# Minibinder variants against a Bacillales DUF4440 protein

The target was a DUF4440 domain-containing protein from Bacillales. The site lay mostly on its β-strands, where aliphatic and aromatic side chains sat among charged and polar ones, and a 66-residue minibinder faced it with helices 2 and 3.

Target sequence: MSIEAELASKIYRLEELHNQFVNGEFEEMNALYADDFQGMLYMPSSGKMETYNAKQIRKGNEDAANYYKGKSFKFIFSGLKIVSQSEDQAAVSYEVTHLSDNRIIRAISLEVWKKINGSWKMIRWYEEKGKAILPEKHLGESYITD

Starting binder: MSEKEKEAIEFIKKVLRKLIKKKYGKDDEEKFKEALDKAVRFYRGRGETNEELVKRHFRIYLKFFR

A model of the two together, with the target as the first chain:
Amino acid sequence: MSIEAELASKIYRLEELHNQFVNGEFEEMNALYADDFQGMLYMPSSGKMETYNAKQIRKGNEDAANYYKGKSFKFIFSGLKIVSQSEDQAAVSYEVTHLSDNRIIRAISLEVWKKINGSWKMIRWYEEKGKAILPEKHLGESYITD
Amino acid sequence: MSEKEKEAIEFIKKVLRKLIKKKYGKDDEEKFKEALDKAVRFYRGRGETNEELVKRHFRIYLKFFR
């Protein structure tokens, strides 16, 4: 299986794991981060860049799962692109849509994944969230009106 | 594609051409296409663009995609 096929499978699983936050689940997702992980999250509304190491991102996912448990949220990944950098490393980009009852937040995720001891792990992550959008005001998308 | 989106993409293209020429000392069509793809995705996610945002997104592109 090509690097691109292996990582596409991982990213589609990562999408599913984000949606499992509504069940309070986080542990399989947290196994996907390398111990030397470095991440950044940019919030345009505050102008702040938050940084995360492996411990911090794993705690963040646990907190997110606790927060989303029993809530009506959905994460949709789209526009996946994978660029091999070596036999055991690739850059990944995709768009994320966060849907809730009263908001749509769109984000862009950039990641670097590395094969470590036979397993693909995320070593780098950058996410930039856009401004929240009210579904009725900003989008004519049919599934938003459901 | 809306007229607003067309204008934003042309603006992003102009800024990226300058940034690439400054960074590499010459035009580089492959780097331009890759950086443009990411910058347009950031524009669509944010709903806005300006020169400072294009510069920031270019620096992040280089950090991740070399």
């Amino acid at each position: 299986m090509s690097i691109e096929a292996e990582l596409a499978s991982k990213i589609y699983r990562l999408e599913e794991l984000h949606n499992q936050f509504v069940n309070g689940e986080f542990e399989e997702m947290n196994a996907l981060y390398a111990d030397d992980f470095q991440g950044m999250l940019y919030m345009p509304s505050s102008g702040k860049m938050e940084t995360y190491n492996a411990k911090q991102i794993r705690k963040g996912n646990e907190d997110a799962a606790n927060y989303y448990k029993g809530k009506s949220f959905k994460f949709i990944f789209s526009g996946l692109k994978i660029v091999s950098q070596s036999e055991d490393q690739a850059a990944v980009s995709y768009e994320v849509t966060h849907l809730s009852d009263n908001r749509i937040i769109r984000a862009i995720s950039l990641e670097v994944w590395k094969k470590i001891n036979g397993s693909w792990k995320m070593i780098r992550w950058y996410e930039e969230k856009g401004k929240a959008i009210l579904p009725e005001k900003h989008l004519g998308e049919s599934y938003i009106t459901d | 594609m809306s007229e607003k989106e067309k204008e934003a993409i042309e603006f992003i293209k102009k800024v990226l051409r300058k940034l690439i020429k400054k960074k590499y000392g010459k035009d580089d069509e492959e780097k331009f296409k890759e950086a443009l793809d990411k910058a347009v995705r950031f524009y669509r996610g944010r709903g806005e663009t300006n020169e400072e945002l294009v510069k920031r997104h270019f620096r992040i592109y280089l950090k991740f995609f070399r």

All structures and binding outcomes here were computed predictions, and none was measured in an experiment.

## Helix 2 and its neighbours around target E128

The first candidate combined F42Y and R66L. Binder F42, on helix 2, rested against target I108, L110, Y126 and E128, while the terminal R66 had no lasting partner. The prediction was that a binder taking on both mutations would likely engage the target less well. It could not be placed reliably, and the start remained the working design. Burying a tyrosine hydroxyl may have been costly, but R66L could also have contributed.

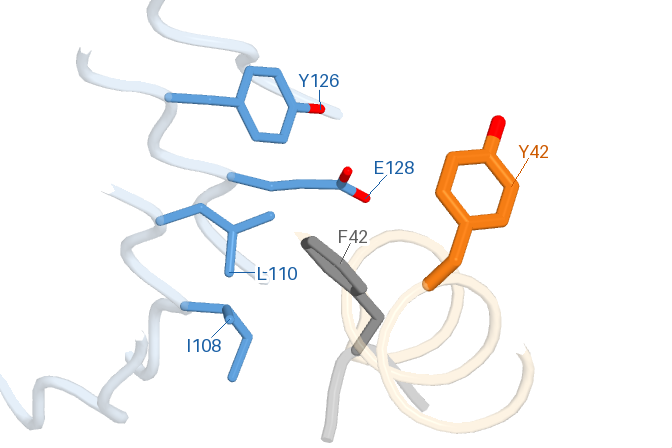
F42Y overlaid on the earlier pose near target I108, L110, Y126 and E128, with the old side chain gray, the new one orange and target residues blue. Only one of the repeated predictions is pictured each time, with dashes for its possible hydrogen bonds; the text counts only contacts that most of the models share.

Next came R46L, at a helix 2 arginine that lay against target E128 and formed a salt bridge with it. Predicted binding by this variant trailed that of the working design. No dependable bound arrangement emerged. Leucine cannot pair with a carboxylate, so losing the salt bridge was a plausible cause.

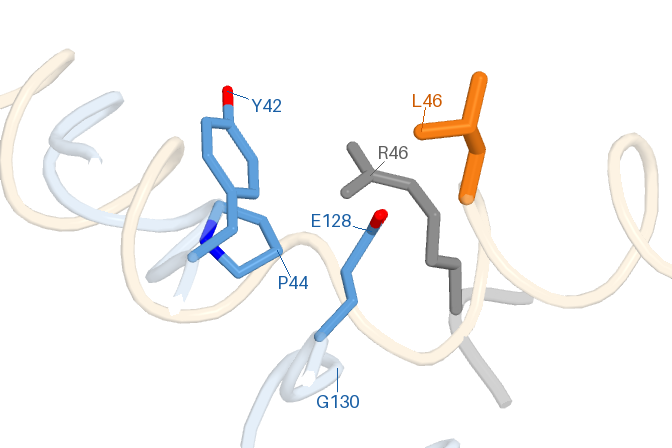
R46L overlaid on the earlier pose, with target Y42, P44, E128 and G130.

R46V replaced the same arginine, together with H57Y on helix 3, where the histidine touched and hydrogen-bonded to target E128. When these were introduced into the working design, computed binding declined. The binder's position became uncertain. Both mutations altered partners of the same glutamate, which may have left it poorly accommodated.

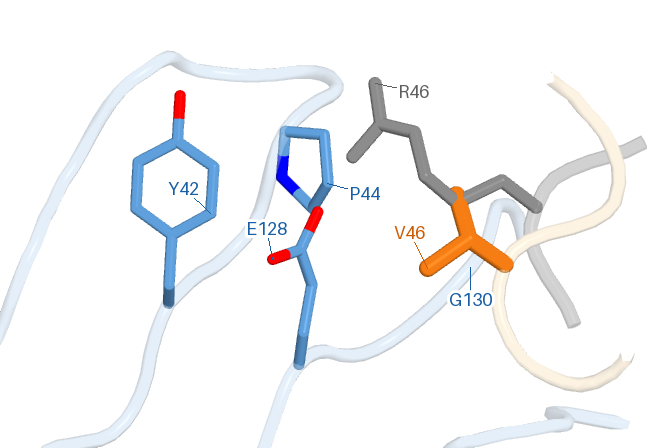
R46V beside target Y42, P44, E128 and G130.

G45F put a ring on helix 2 where glycine had only grazed target R106, I108 and G130. In the prediction, the change seemed to help, and it entered the working design. F45 lay against target E95, R106, A107 and I108, probably covering surface that glycine had left open. The carbon stems of charged residues can make good partners for such a ring.

Elsewhere, binder R41 gained a hydrogen bond to target S93, and binder K38 and I60 reached target L110 and M40, respectively. Binder F42 and H57 stopped packing against target E128, and the binder's F64 backbone lost its hydrogen bond to target Q85.

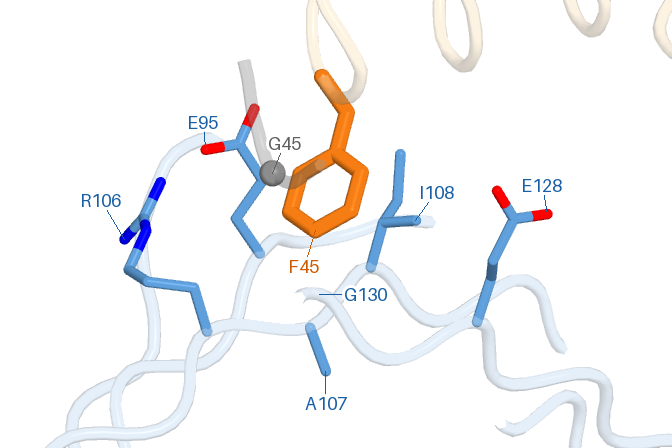
G45F among target E95, R106, A107, I108, E128 and G130.

## The end of helix 3

F64V and F65V shrank neighbouring binder residues. F64 had covered target L110, V112, R124, W125 and Y126, and F65 had touched target Q85 and A91. In this variant, the predicted interaction was greatly strengthened, and both valines were carried forward.

V64 contacted target L110 and R124, while V65 touched L110 and hydrogen-bonded through its backbone to target Q85. A salt bridge between binder R56 and target E128 was lost. Smaller side chains may have let the helix end seat more comfortably, although neither mutation was tested alone.

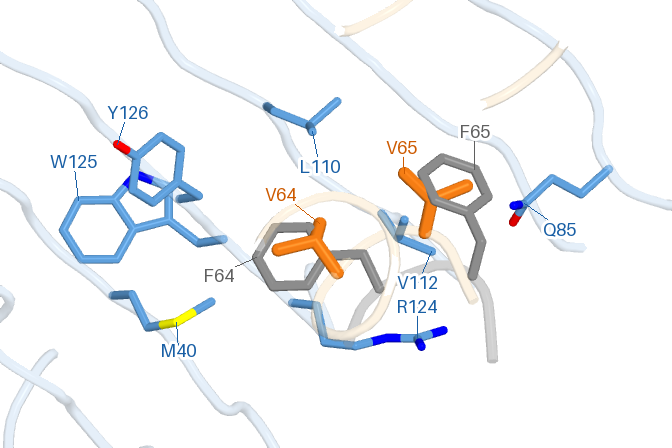
F64V and F65V with target Q85, L110, V112, R124, W125 and Y126.

## Binder contacts near target S93, M40 and L110

The following candidate paired R41F with K63E. On helix 2, R41 hydrogen-bonded to target S93 and the G79 backbone and leaned on S93 and I108. On helix 3, K63 touched target M40. If the binder took on this pair, its engagement was expected to be severely impaired.

F41 met target S93, Y94 and I108 without the hydrogen bonds, and E63 only brushed target M40 and R124. Binder F45 gained contact with target E128, but binder I60 lost target M40 and binder V64 lost target R124. Missing polar bonds and looser helix 3 packing could each have mattered.

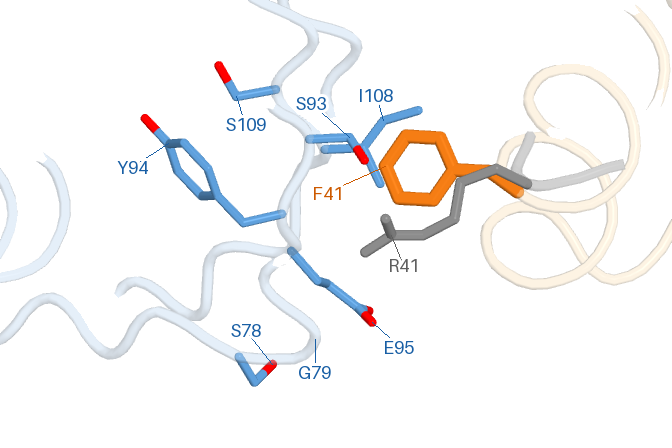
R41F with target G79, S93, Y94, E95 and I108.

K38R and R41L changed the same arginine along with a helix 2 lysine that rested on target L110. Modelled binding by this variant fell short of the working design's. R38 still reached L110, but L41 hardly met target S93 and I108, and binder F42 lost its contact with L110. Again, a hydrophobic residue at 41 may have been a poor substitute for a long hydrogen-bond donor, though K38R confounded the comparison.

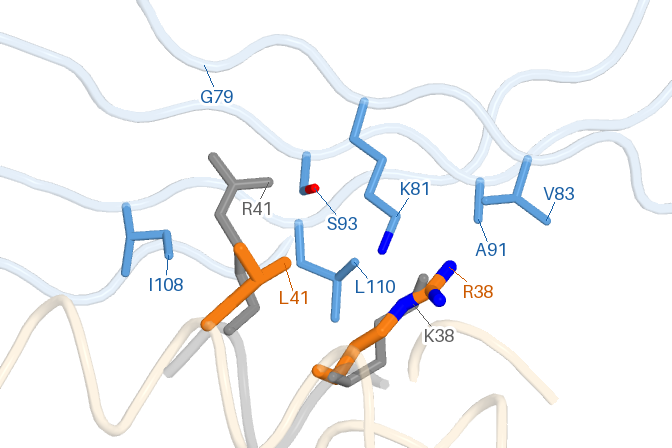
R41L and K38R with target G79, K81, S93, I108 and L110.

## Polar side chains facing the strands

H57M replaced the helix 3 histidine that hydrogen-bonded to target E128. When it was introduced into the working design, predicted binding declined sharply. The complex had no trustworthy geometry. Methionine cannot donate that bond, which suggested that the position needed polar chemistry as well as bulk.

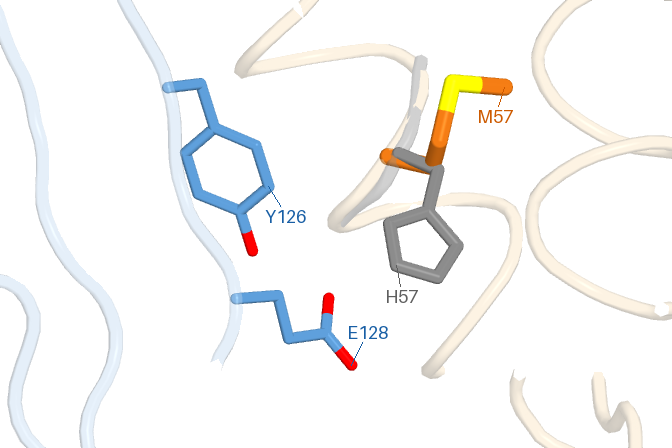
H57M overlaid on the earlier pose beside target Y126 and E128.

R41A trimmed the binder side chain that reached target G79, S93 and I108, while R56L replaced a helix 3 arginine lying against target Y42. The double change seemed to hurt computed binding badly. With no reliable placement to inspect, the loss could not be divided between the hydrogen bonds at 41 and the packing at 56.

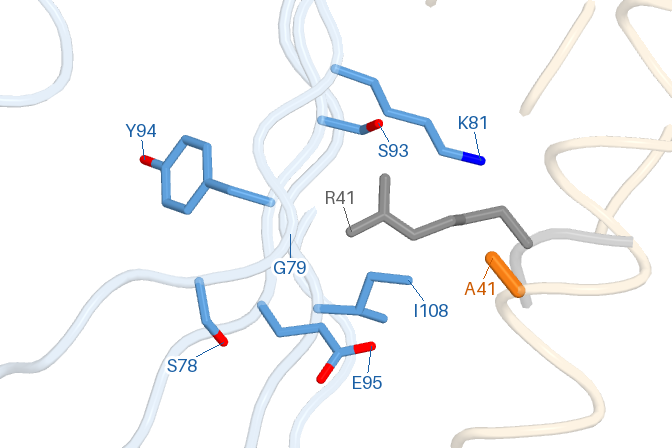
R41A with target G79, K81, S93, E95 and I108.

R56Q then changed the binder's partner for target Y42 on its own. In this variant, the predicted interaction was greatly weakened, and no convincing pose was found. Arginine's flat, charged end suits an aromatic ring, and target E128 was nearby. The shorter, neutral glutamine probably served neither as well.

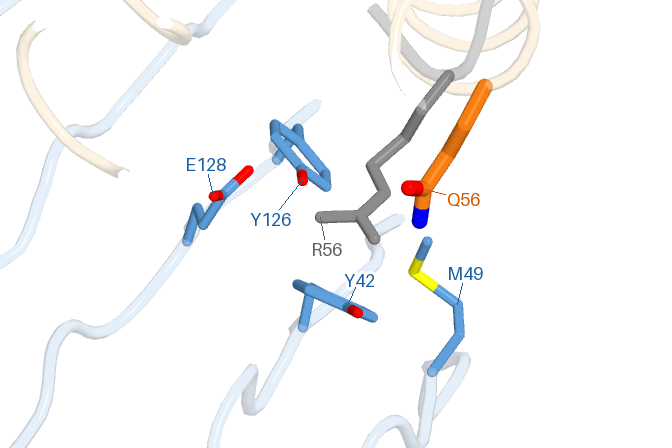
R56Q near target Y42, M49, Y126 and E128.

## The middle of the site and the binder's C-terminus

F42H and V64T came together. Binder F42 had sat on target I108, L110 and Y126, and binder V64 on target L110 and R124. With both mutations, engagement was predicted to be much impaired. The binder could not be positioned with confidence. Each mutation put a polar group beside target L110, where shedding water may have cost more than it returned.

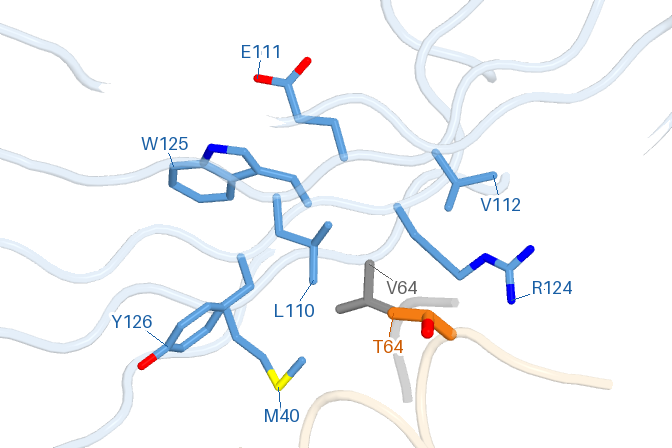
V64T overlaid on the earlier pose, with target L110, V112, R124 and Y126.

R46N exchanged the binder arginine salt-bridged to target E128 for a short amide. Predicted binding by this variant lagged far behind the working design's, with no well-defined complex. Taken with the leucine and valine candidates, this suggested that position 46 needed charge and reach, and that polarity alone was insufficient.

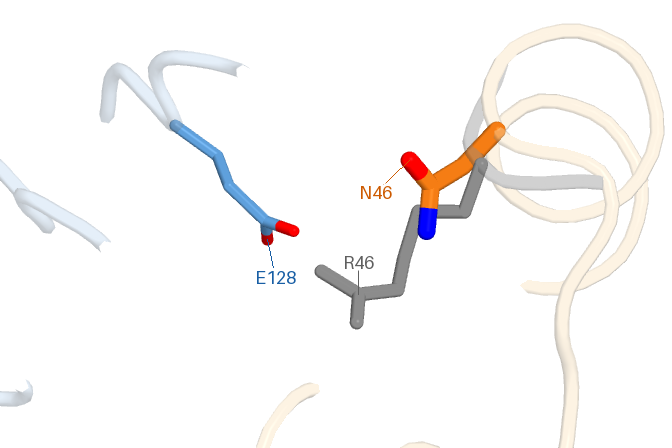
R46N overlaid on the earlier pose beside target E128.

V64L and R66D altered the binder valine touching target L110 and R124 and the terminal arginine, which had no steady contact. When they were introduced, modelled binding dropped steeply.

L64 kept those partners and added target W125, binder F42 reached target E128, and D66 remained unengaged. However, binder V65 lost both its hydrogen bond to target Q85 and its contact with L110. The larger leucine may have displaced its neighbour, although the charge reversal could not be excluded as a cause.

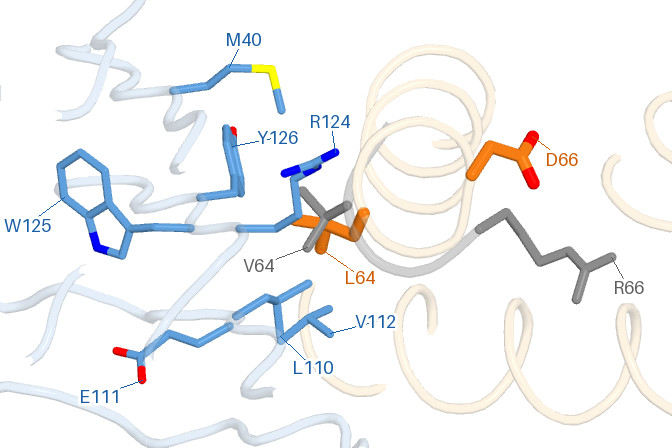
V64L and R66D with target L110, V112, R124, W125 and Y126.

F42D and I60R put charges on both interface helices. Binder F42 had contacted target I108, L110 and Y126, and binder I60 target M40 and Y126. The pair seemed to do heavy damage to predicted binding, and no credible pose remained. Burying either charge against this largely nonpolar surface was probably unfavorable.

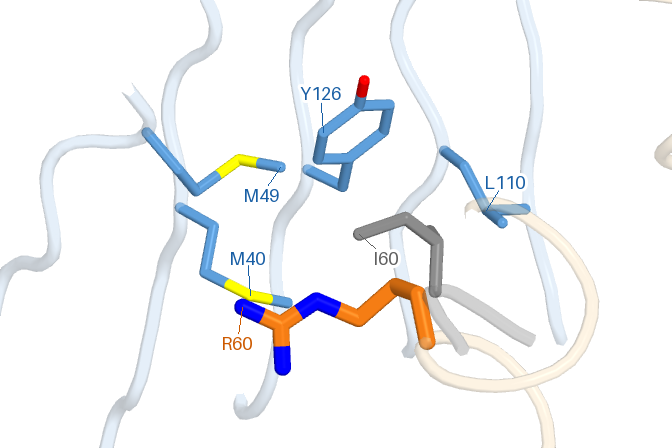
I60R overlaid on the earlier pose near target M40, M49, L110 and Y126.

## The patches around target I108 and M40

K38V and F45W both lay on helix 2, where K38 touched target L110 and F45 covered target E95, R106, A107 and I108. In this variant, the computed interaction was strengthened, and both mutations joined the working design.

V38 kept the L110 contact. W45 retained the phenylalanine's partners, added target E128, and formed hydrogen bonds to the target A107 backbone and, through its own backbone, to target R106. Binder F42 regained contact with target E128, and binder R56 its salt bridge there. The broader indole ring and its NH offered a likely explanation, but V38 may have shared the credit.

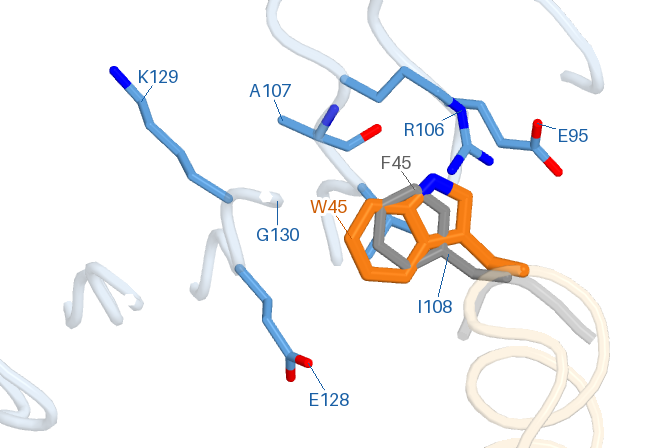
F45W with target E95, R106, A107, I108 and E128.

I60F enlarged the helix 3 isoleucine that now nestled against target M40, M49 and Y126. If the binder took on this mutation, its engagement was expected to suffer greatly. F60 touched the same residues, but binder F42 lost target L110 and binder V64 lost target R124. The ring may have propped the helices away from the strands, though these contact changes only partly explained so large a drop.

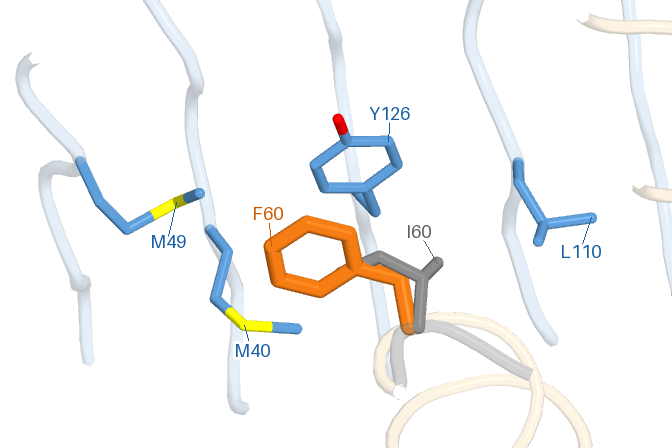
I60F with target M40, M49, L110 and Y126.

## The interface as a whole

The best design in the series carried K38V, G45W, F64V and F65V relative to the start. Its predicted binding was far better, and its interface was modelled with confidence.

Final binder: MSEKEKEAIEFIKKVLRKLIKKKYGKDDEEKFKEALDVAVRFYRWRGETNEELVKRHFRIYLKVVR

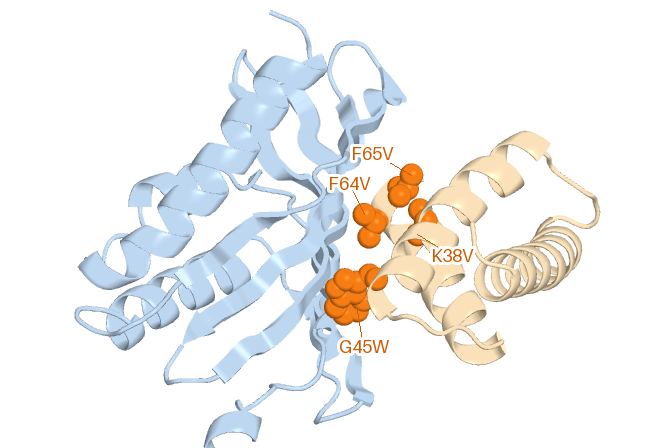
The final complex, with the target pale blue, the binder pale orange and side chains that differ from the start as orange spheres.

The predictions favored a hydrophobic binder centre, with F42 over target I108, L110 and Y126, and I60 against target M40, M49 and Y126. They also favored a large aromatic at binder position 45, best as tryptophan alongside V38, and compact valines at 64 and 65 near target L110.

Around that centre, they favored specific polar partners on the binder: R46 and H57 for target E128, R56 for target Y42 and E128, and R41 for target G79 and S93. Single mutations supported keeping R46, H57 and R56, whereas the case for R41 came from paired changes.

The clearest things to avoid in the binder, by these predictions, were neutral replacements at 46 or 56, loss of the hydrogen-bond donor at 57, and a bulky ring at 60. Paired mutations also argued, less directly, against polar groups at 42 or 64, a charge at 60, and side chains larger than valine at 64.